# Reading a nanobody interface on a lipoyl-binding domain

The starting design is a 126-residue nanobody that sits against its target, a lipoyl-binding domain-containing protein from Chloroflexota, mainly through CDR2 and CDR3. Every structure and outcome here is a computational prediction, and none comes from an assay.

Target sequence: MIISPMPGVIMDIAVKPGDKVEVKQPICALEAMKMKNIIRSNREGVVASVEVSDGQRVPYGAVIIRFA

Starting nanobody: QVQLVESGGGLVQAGDSLRLSCAASGRTDSLKAMAWFRQAPGKEREFVAAIHLSIEATYYADSVRGRFTISKDNAKNTVNLRMNSLKSEDTAIYYCAASSRFSVSLYDKLRGYNYWGQGTQVTVSS

Backbone model:
Amino acid sequence: MIISPMPGVIMDIAVKPGDKVEVKQPICALEAMKMKNIIRSNREGVVASVEVSDGQRVPYGAVIIRFA
Amino acid sequence: QVQLVESGGGLVQAGDSLRLSCAASGRTDSLKAMAWFRQAPGKEREFVAAIHLSIEATYYADSVRGRFTISKDNAKNTVNLRMNSLKSEDTAIYYCAASSRFSVSLYDKLRGYNYWGQGTQVTVSS
Repeated sequence: MIISPMPGVIMDIAVKPGDKVEVKQPICALEAMKMKNIIRSNREGVVASVEVSDGQRVPYGAVIIRFA
Repeated sequence: QVQLVESGGGLVQAGDSLRLSCAASGRTDSLKAMAWFRQAPGKEREFVAAIHLSIEATYYADSVRGRFTISKDNAKNTVNLRMNSLKSEDTAIYYCAASSRFSVSLYDKLRGYNYWGQGTQVTVSS
């Protein structure tokens, strides 16, 4: 699974269930400290679920996506 | 308010590579997504590749994954499609498309895009 590395607001979700992702592929953006941070996949895989929504505030360690 | 002009099409042999470019002009700061679609003779227009312009997420049809690469050049307001290992099945008119919004459910659909280029012919002979 891919988790949030810091607290912030989820933006620009770029994957849906069924999508094939590659290493370093952008998953979403996270706004923290007035900066947009791009969250990237650390592995290849197929997205099973997206656990967050655009505009959602998340803590450190919140699950963003789960792989099949 | 956005104009798209494709270039780079031509006649090539199977196995060759080709690079298409799409130059955007006008109110390009409003664009969120750009994509390539293609239409072969006797077939419907189909999705090839798309890019989210802000975070540069890329998307590919299964038939081109691993062979084609979409990328953007911010300095030129240009999106490129590098096509490697071309096959006769890739013969089509290739259309650039753009949208002022991105939708994860519509990036591969015609209705996800509100600006279109005139198309450029790619012909792959065997």

Numbering is sequential along each chain and follows no antibody scheme. In CDR2, H52 rests on target D12, I55 on target D12, P26 and I38, and A57 on target P26, while Y59 lies against target A14 and hydrogen-bonds to its backbone. In CDR3, V104 covers the target loop from A14 to K16, and Y107 hydrogen-bonds to target K16 and D19. Framework D62 forms a salt bridge with target K20.

All mutations are in the nanobody. Each variant is made from, and compared with, the best design so far, called the parent.

## I55->A and Y59->S

Q: I55 touches target D12, P26 and I38, and Y59 holds target A14. What happens when both shrink?

A: The variant ranks lower, so the starting design stays. It cannot be placed reliably on the target. Lost contact surface is a likely cause, though the two mutations cannot be judged separately.

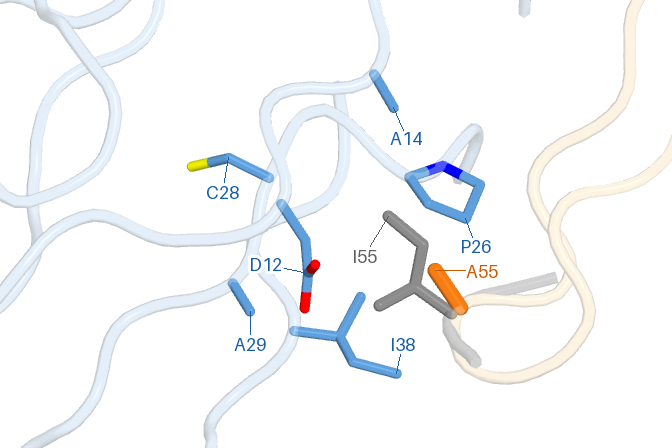
I55->A laid onto the parent's pose near target D12, P26 and I38, with the old side chain gray, the new one orange and target residues blue. The close-ups each come from a single predicted structure, whose polar contacts are dashed; the text counts only contacts that most of the models share.

## S54->Y, Y59->I and Y107->W

Q: S54 only grazes target D12 and K36, Y59 bonds to the backbone of target A14, and Y107 bonds to target K16 and D19. How do three larger or less polar replacements fare?

A: Predicted affinity is higher, and this becomes the parent. Y54 lies along target K36 and I38 and hydrogen-bonds to the K36 backbone. W107 rests on target A14, while I59 makes no lasting contact.

Target D12 loses I55 but gains a salt bridge from K32 in CDR1, a hydrogen bond from H52 and contact with F102. These additions plausibly outweigh the lost bonds, but no single mutation can claim the gain.

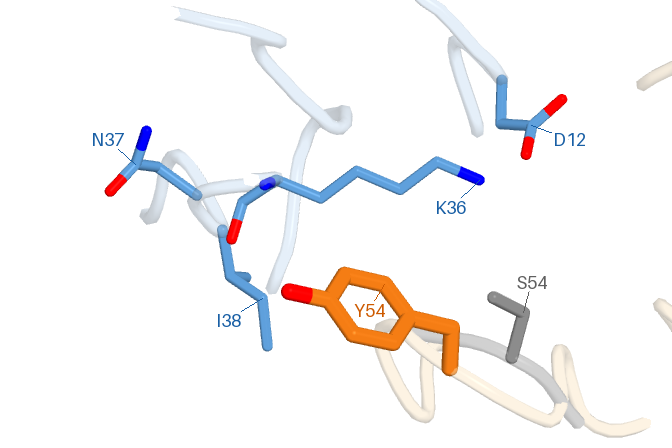
S54->Y beside target D12, K36, N37 and I38.

## A57->G and R101->E

Q: A57 touches target P26, while R101 in CDR3 has no regular partner on the target. What follows from removing a methyl group and reversing a charge?

A: This pair ranks far worse and is dropped. Its position on the target is uncertain. Glycine may loosen CDR2, or the new acid may disturb CDR3.

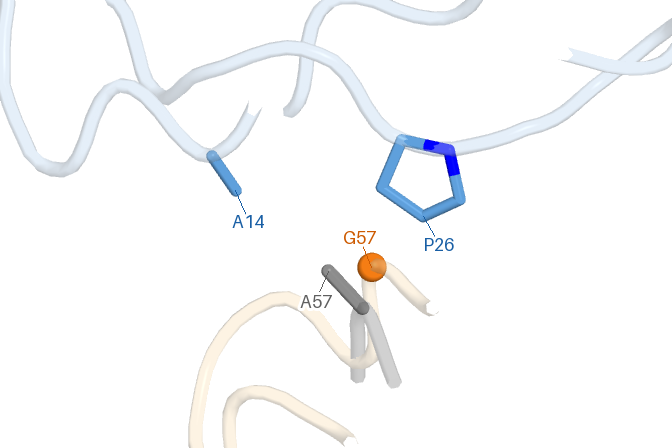
A57->G near target A14 and P26.

## V104->Y

Q: V104 covers target A14, V15 and K16. How does a hydroxyl-bearing ring compare?

A: The variant is expected to be a weaker binder, so valine stays. Y104 keeps those contacts and adds hydrogen bonds to target K16 and D19, so the contacts do not explain the loss.

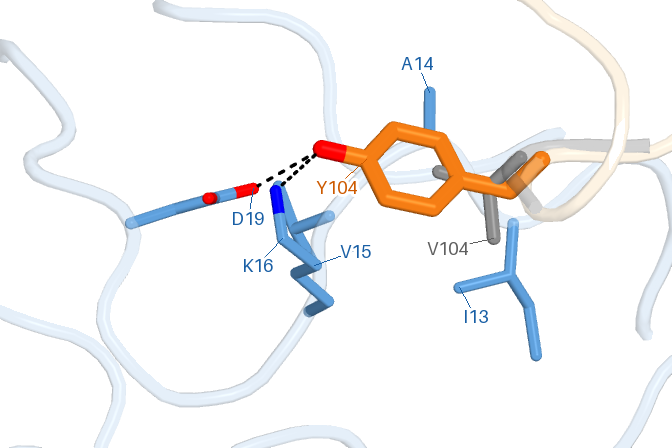
V104->Y beside target A14, V15, K16 and D19.

## H52->R, E56->M and W107->S

Q: H52 hydrogen-bonds to target D12, E56 brushes target P26, and W107 rests on target A14. Where does replacing all three leave the design?

A: It ranks much lower and is set aside, with no dependable binding mode. Arginine could pair with aspartate in principle, but may be too long here, and serine gives up the tryptophan's broad surface. The blame cannot be divided.

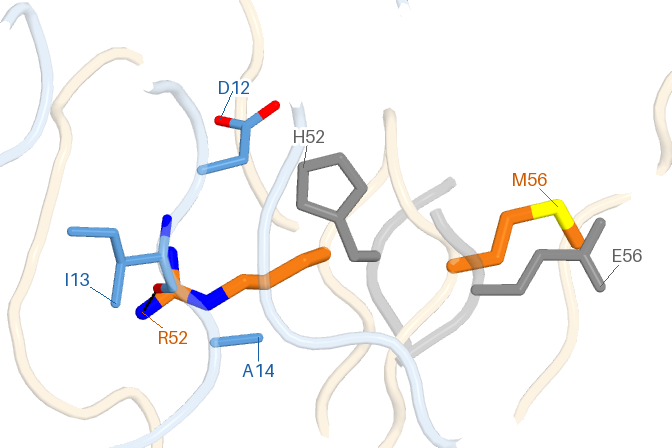
H52->R and E56->M, with target D12, I13 and A14.

## I59->N and V104->R

Q: I59 has no lasting target contact, and V104 lies over target A14 to K16. What do a polar amide and a long positive side chain bring?

A: The variant ranks far better, and both mutations carry forward. R104 keeps the valine's contacts and forms a salt bridge with target D19, despite lying near the positive target K16. N59 remains without a regular partner. The bridge is a plausible source of the gain, although asparagine may also contribute.

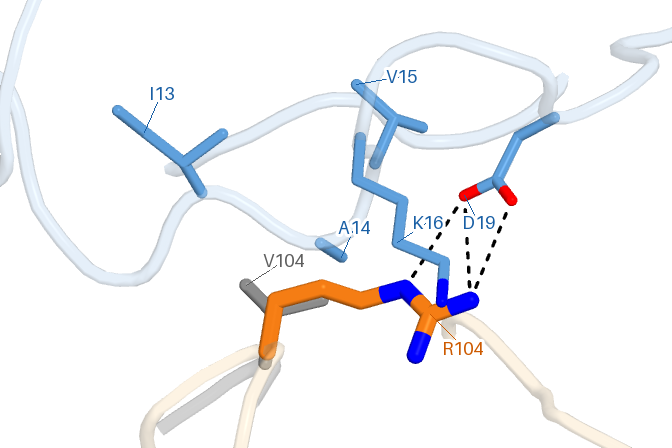
V104->R beside target A14, V15, K16 and D19.

## Y54->K

Q: Y54 lies against target K36 and bonds to its backbone. Can lysine do that job?

A: Predicted affinity falls sharply, and tyrosine stays. The complex has no trustworthy arrangement. Lysine probably lacks the ring's flat contact surface, and it may be repelled by target K36.

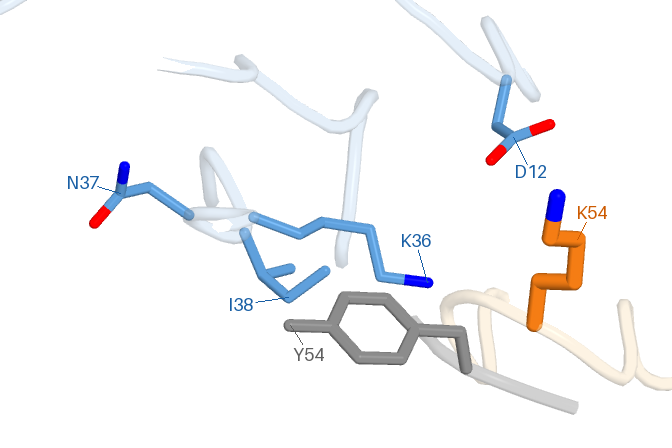
Y54->K near target D12, K36, N37 and I38.

## Y54->S and D108->E

Q: Y54 holds target K36, while D108 in CDR3 has no consistent contact. What if the first returns to serine and the second lengthens by one carbon?

A: The result ranks far below the parent, which is kept. S54 only skims target K36 and I38, and E108 just reaches target K16. Losing the ring and its backbone bond is the likelier cause, though it is not isolated.

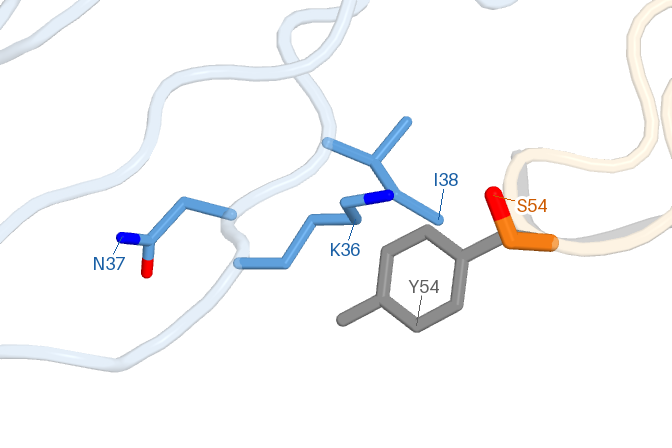
Y54->S beside target K36, N37 and I38.

## F102->Y and R104->I

Q: F102 touches target D12 and A14, and R104 spans target A14 to K16 and pairs with D19. How does adding a hydroxyl to one and making the other hydrophobic work out?

A: A much weaker binder is expected, and neither mutation is kept. Y102 touches target D12 and I13 and bonds to the I13 backbone. I104 reaches only target A14 and V15, and W107 leaves target A14. The new bond apparently cannot offset these losses, which include the salt bridge.

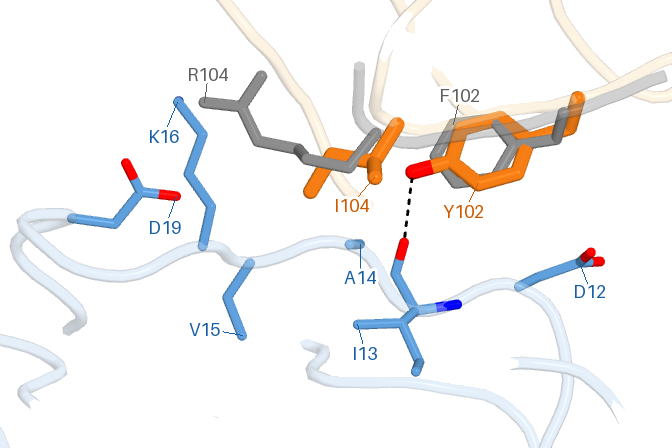
R104->I and F102->Y along target D12 to K16 and D19.

## K32->Y and Y54->F

Q: K32 forms a salt bridge with target D12, and Y54 bonds to the backbone of target K36. What comes of tyrosine at the first site and phenylalanine at the second?

A: The variant ranks far lower and is discarded. No reliable placement emerges. One mutation removes a charge and the other a hydroxyl, and either loss could be responsible.

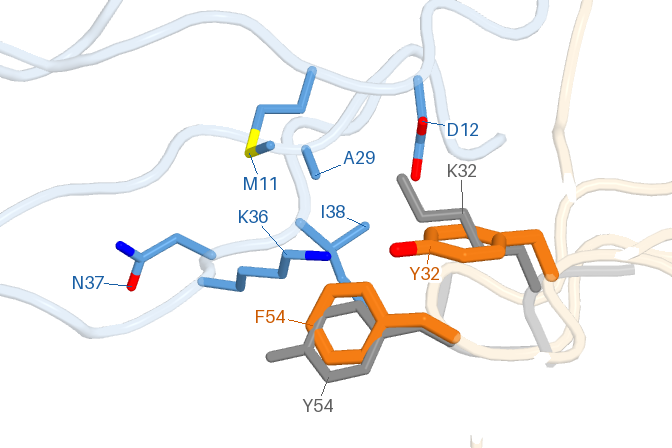
Y54->F and K32->Y, with target D12, A29, K36 and I38.

## I55->E

Q: In the current parent, I55 sits against target P26, C28, A29 and I38. How is glutamate received there?

A: Predicted affinity is much lower, so isoleucine stays. The model cannot settle on a complex. The patch is nonpolar, and burying a charge there probably costs hydration with nothing in return.

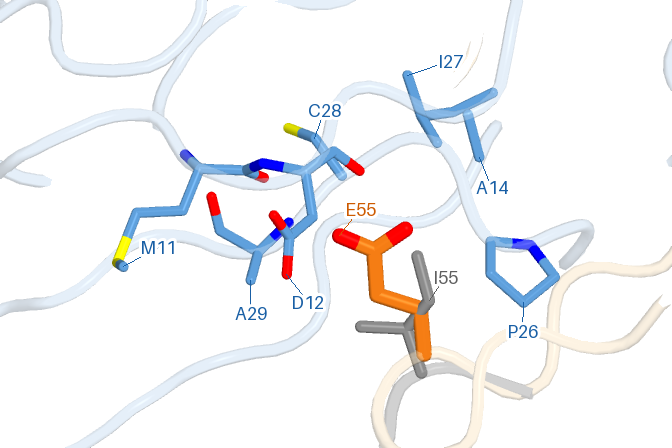
I55->E laid onto the parent's pose near target P26, C28 and A29.

## I55->V

Q: Valine keeps the branching of I55 but is one carbon smaller. How does it fare against the same four target residues?

A: It ranks far worse and is not kept. V55 touches only target P26, and A57 loses its own contact with that proline. Hydrophobic character alone seems insufficient without the reach to cover the patch.

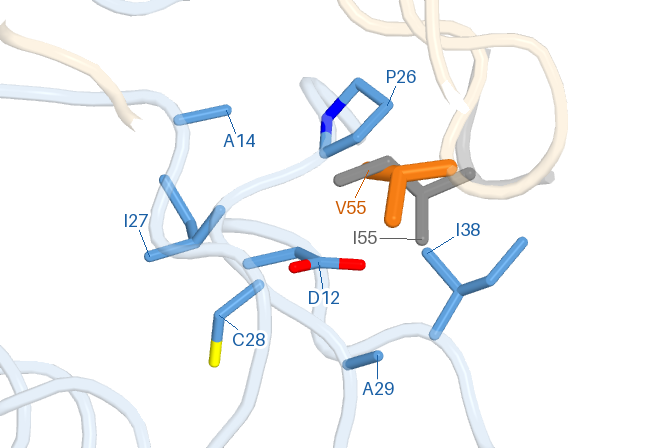
I55->V beside target P26, C28, A29 and I38.

## R104->G

Q: R104 lies along target A14 to K16 and pairs with target D19. What happens with no side chain at all?

A: The variant ranks lower, and arginine stays. G104 merely brushes target I13. Since this is a lone mutation, it suggests that the arginine's contacts do contribute.

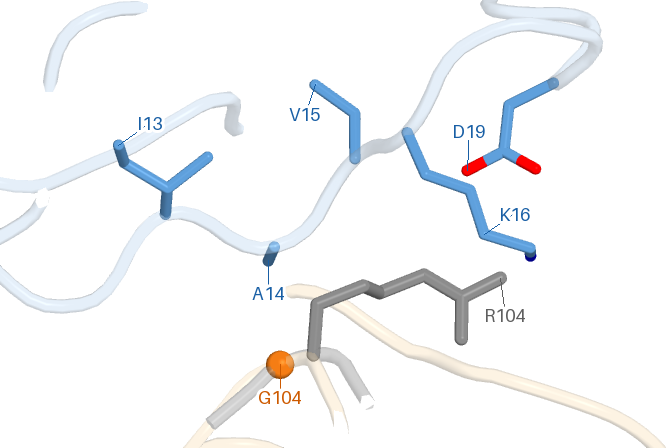
R104->G near target I13 to K16 and D19.

## R104->K

Q: R104 brings a positive charge to target D19, close to target K16. Is lysine equivalent?

A: The variant is expected to be a far weaker binder, leaving the parent unchanged. K104 still lies along target A14 to K16, but the salt bridge is gone. Arginine's longer reach and forked tip may be what engages target D19. The contacts do not explain why lysine costs more than glycine.

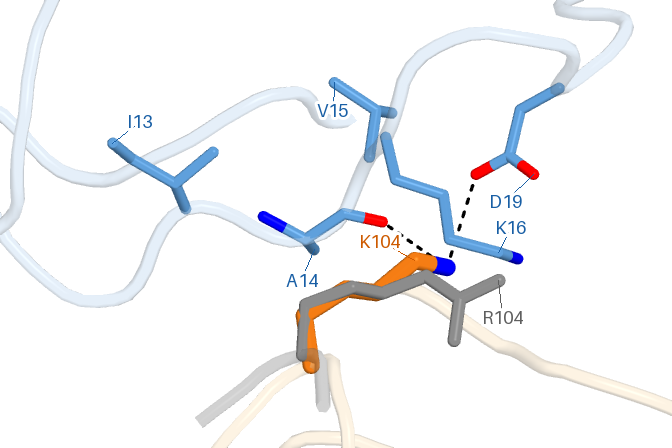
R104->K beside target A14, V15, K16 and D19.

## H52->N, Y54->S and R104->G

Q: H52 bonds to target D12, Y54 to the target K36 backbone, and R104 to target D19. What if all three become smaller?

A: This combination ranks much worse and is dropped. It has no convincing position on the target, probably because three separate anchors change at once.

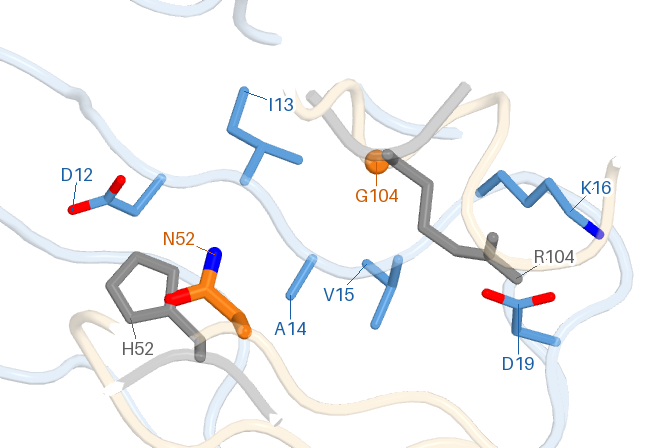
R104->G and H52->N, with target D12, A14, K16 and D19.

## I55->L

Q: I55 covers target P26, C28, A29 and I38. Leucine has the same atoms, with its branch one carbon farther out. Does that matter?

A: The variant ranks higher and becomes the parent. L55 gives up target P26 but keeps C28, A29 and I38, and neighboring Y54 now reaches target A29. Leucine's shape probably lets the two side chains settle together against the target's strands.

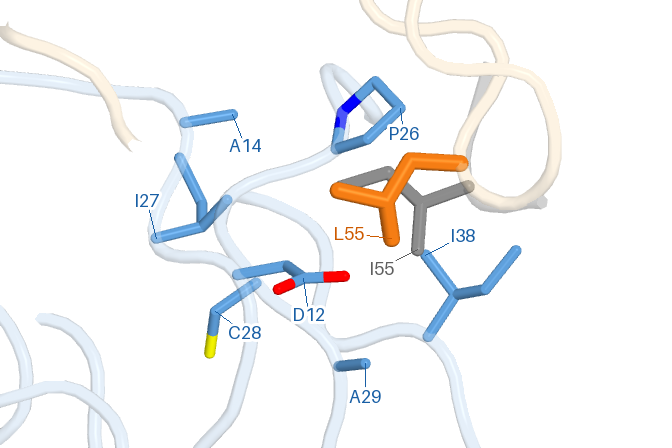
I55->L beside target P26, C28, A29 and I38.

## H52->N, Y54->R and R104->Y

Q: H52 holds target D12, Y54 touches target A29, K36 and I38, and R104 pairs with target D19. What results when tyrosine and arginine trade places and histidine becomes an amide?

A: Predicted affinity is far lower, so the parent stands. The binding mode is unresolved. Arginine near target K36 and the loss of the D19 bridge could both hurt, and the share of N52 is unknown.

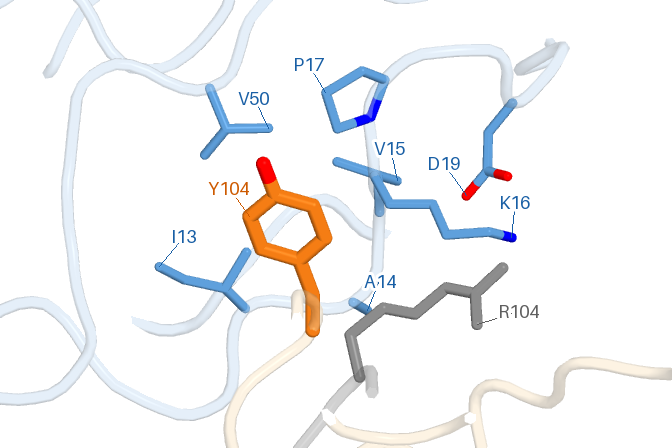
R104->Y near target A14, V15, K16 and D19.

## Y54->H and A57->N

Q: Y54 lies across target A29, K36 and I38, and A57 touches target P26. How do a smaller ring and a polar amide suit these spots?

A: The pair ranks far lower and is not carried forward. No credible complex is predicted. Histidine may fall short of the K36 backbone, or asparagine may crowd the proline.

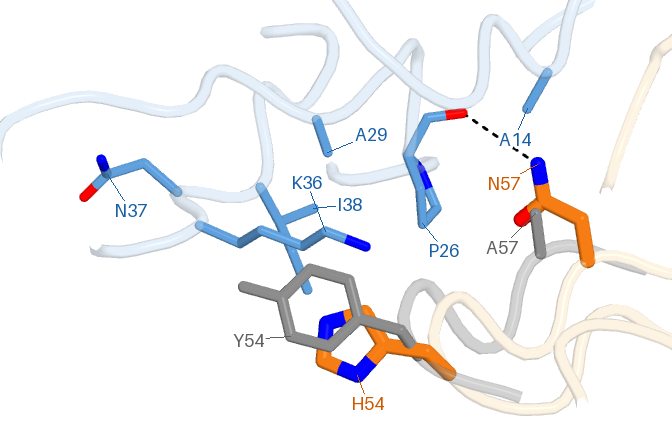
Y54->H and A57->N, with target P26, A29, K36 and I38.

## L55->Q

Q: L55 rests on target C28, A29 and I38. Can an uncharged polar side chain of similar size stand in?

A: A much weaker binder is expected, so leucine stays. The variant cannot be placed with any assurance. Together with glutamate, this suggests that the patch disfavors polar groups whether or not they are charged.

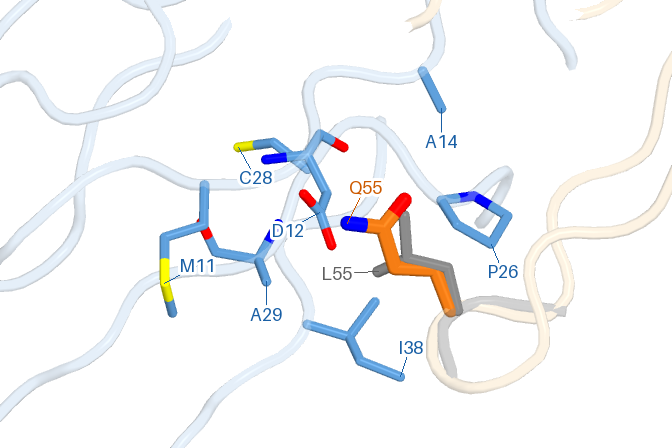
L55->Q laid onto the parent's pose near target C28, A29 and I38.

## What this target wants from a binder

The best design carries S54->Y, I55->L, Y59->N, V104->R and Y107->W. It ranks far better than the start, and its interface is predicted with confidence.

Final nanobody: QVQLVESGGGLVQAGDSLRLSCAASGRTDSLKAMAWFRQAPGKEREFVAAIHLYLEATNYADSVRGRFTISKDNAKNTVNLRMNSLKSEDTAIYYCAASSRFSRSLWDKLRGYNYWGQGTQVTVSS

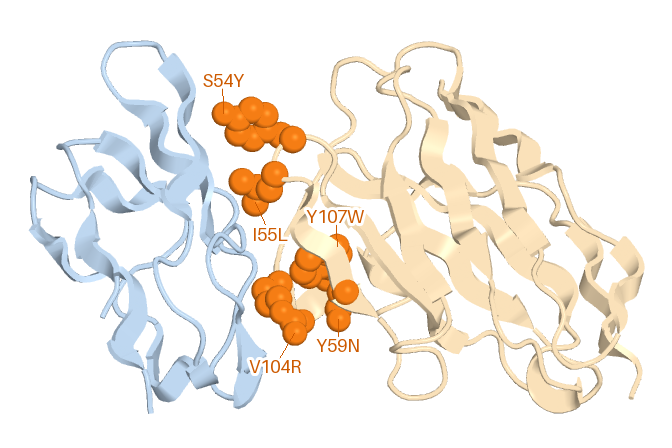
The whole final complex, with the target pale blue, the binder pale orange and the side chains that differ from the start as orange spheres.

The predictions favor a well-fitted hydrophobic contact supported by specific polar ones. At binder position 55, leucine covers target C28, A29 and I38 best of the residues tried. Beside it, tyrosine at 54 supplies a ring for the same surface and a hydrogen bond to the target K36 backbone. At 104, arginine lies along target A14 to K16 and reaches D19.

Binder K32, H52 and F102 surround target D12, F102 and W107 cover target A14, and A57 meets target P26. These positions change only alongside others, so their individual requirements are less certain.

The predictions disfavor smaller or polar side chains at 55, lysine at 54, and lysine or glycine in place of arginine at 104. They also caution against judging by added hydrogen bonds alone, since tyrosine at 104 gains them and still ranks below valine.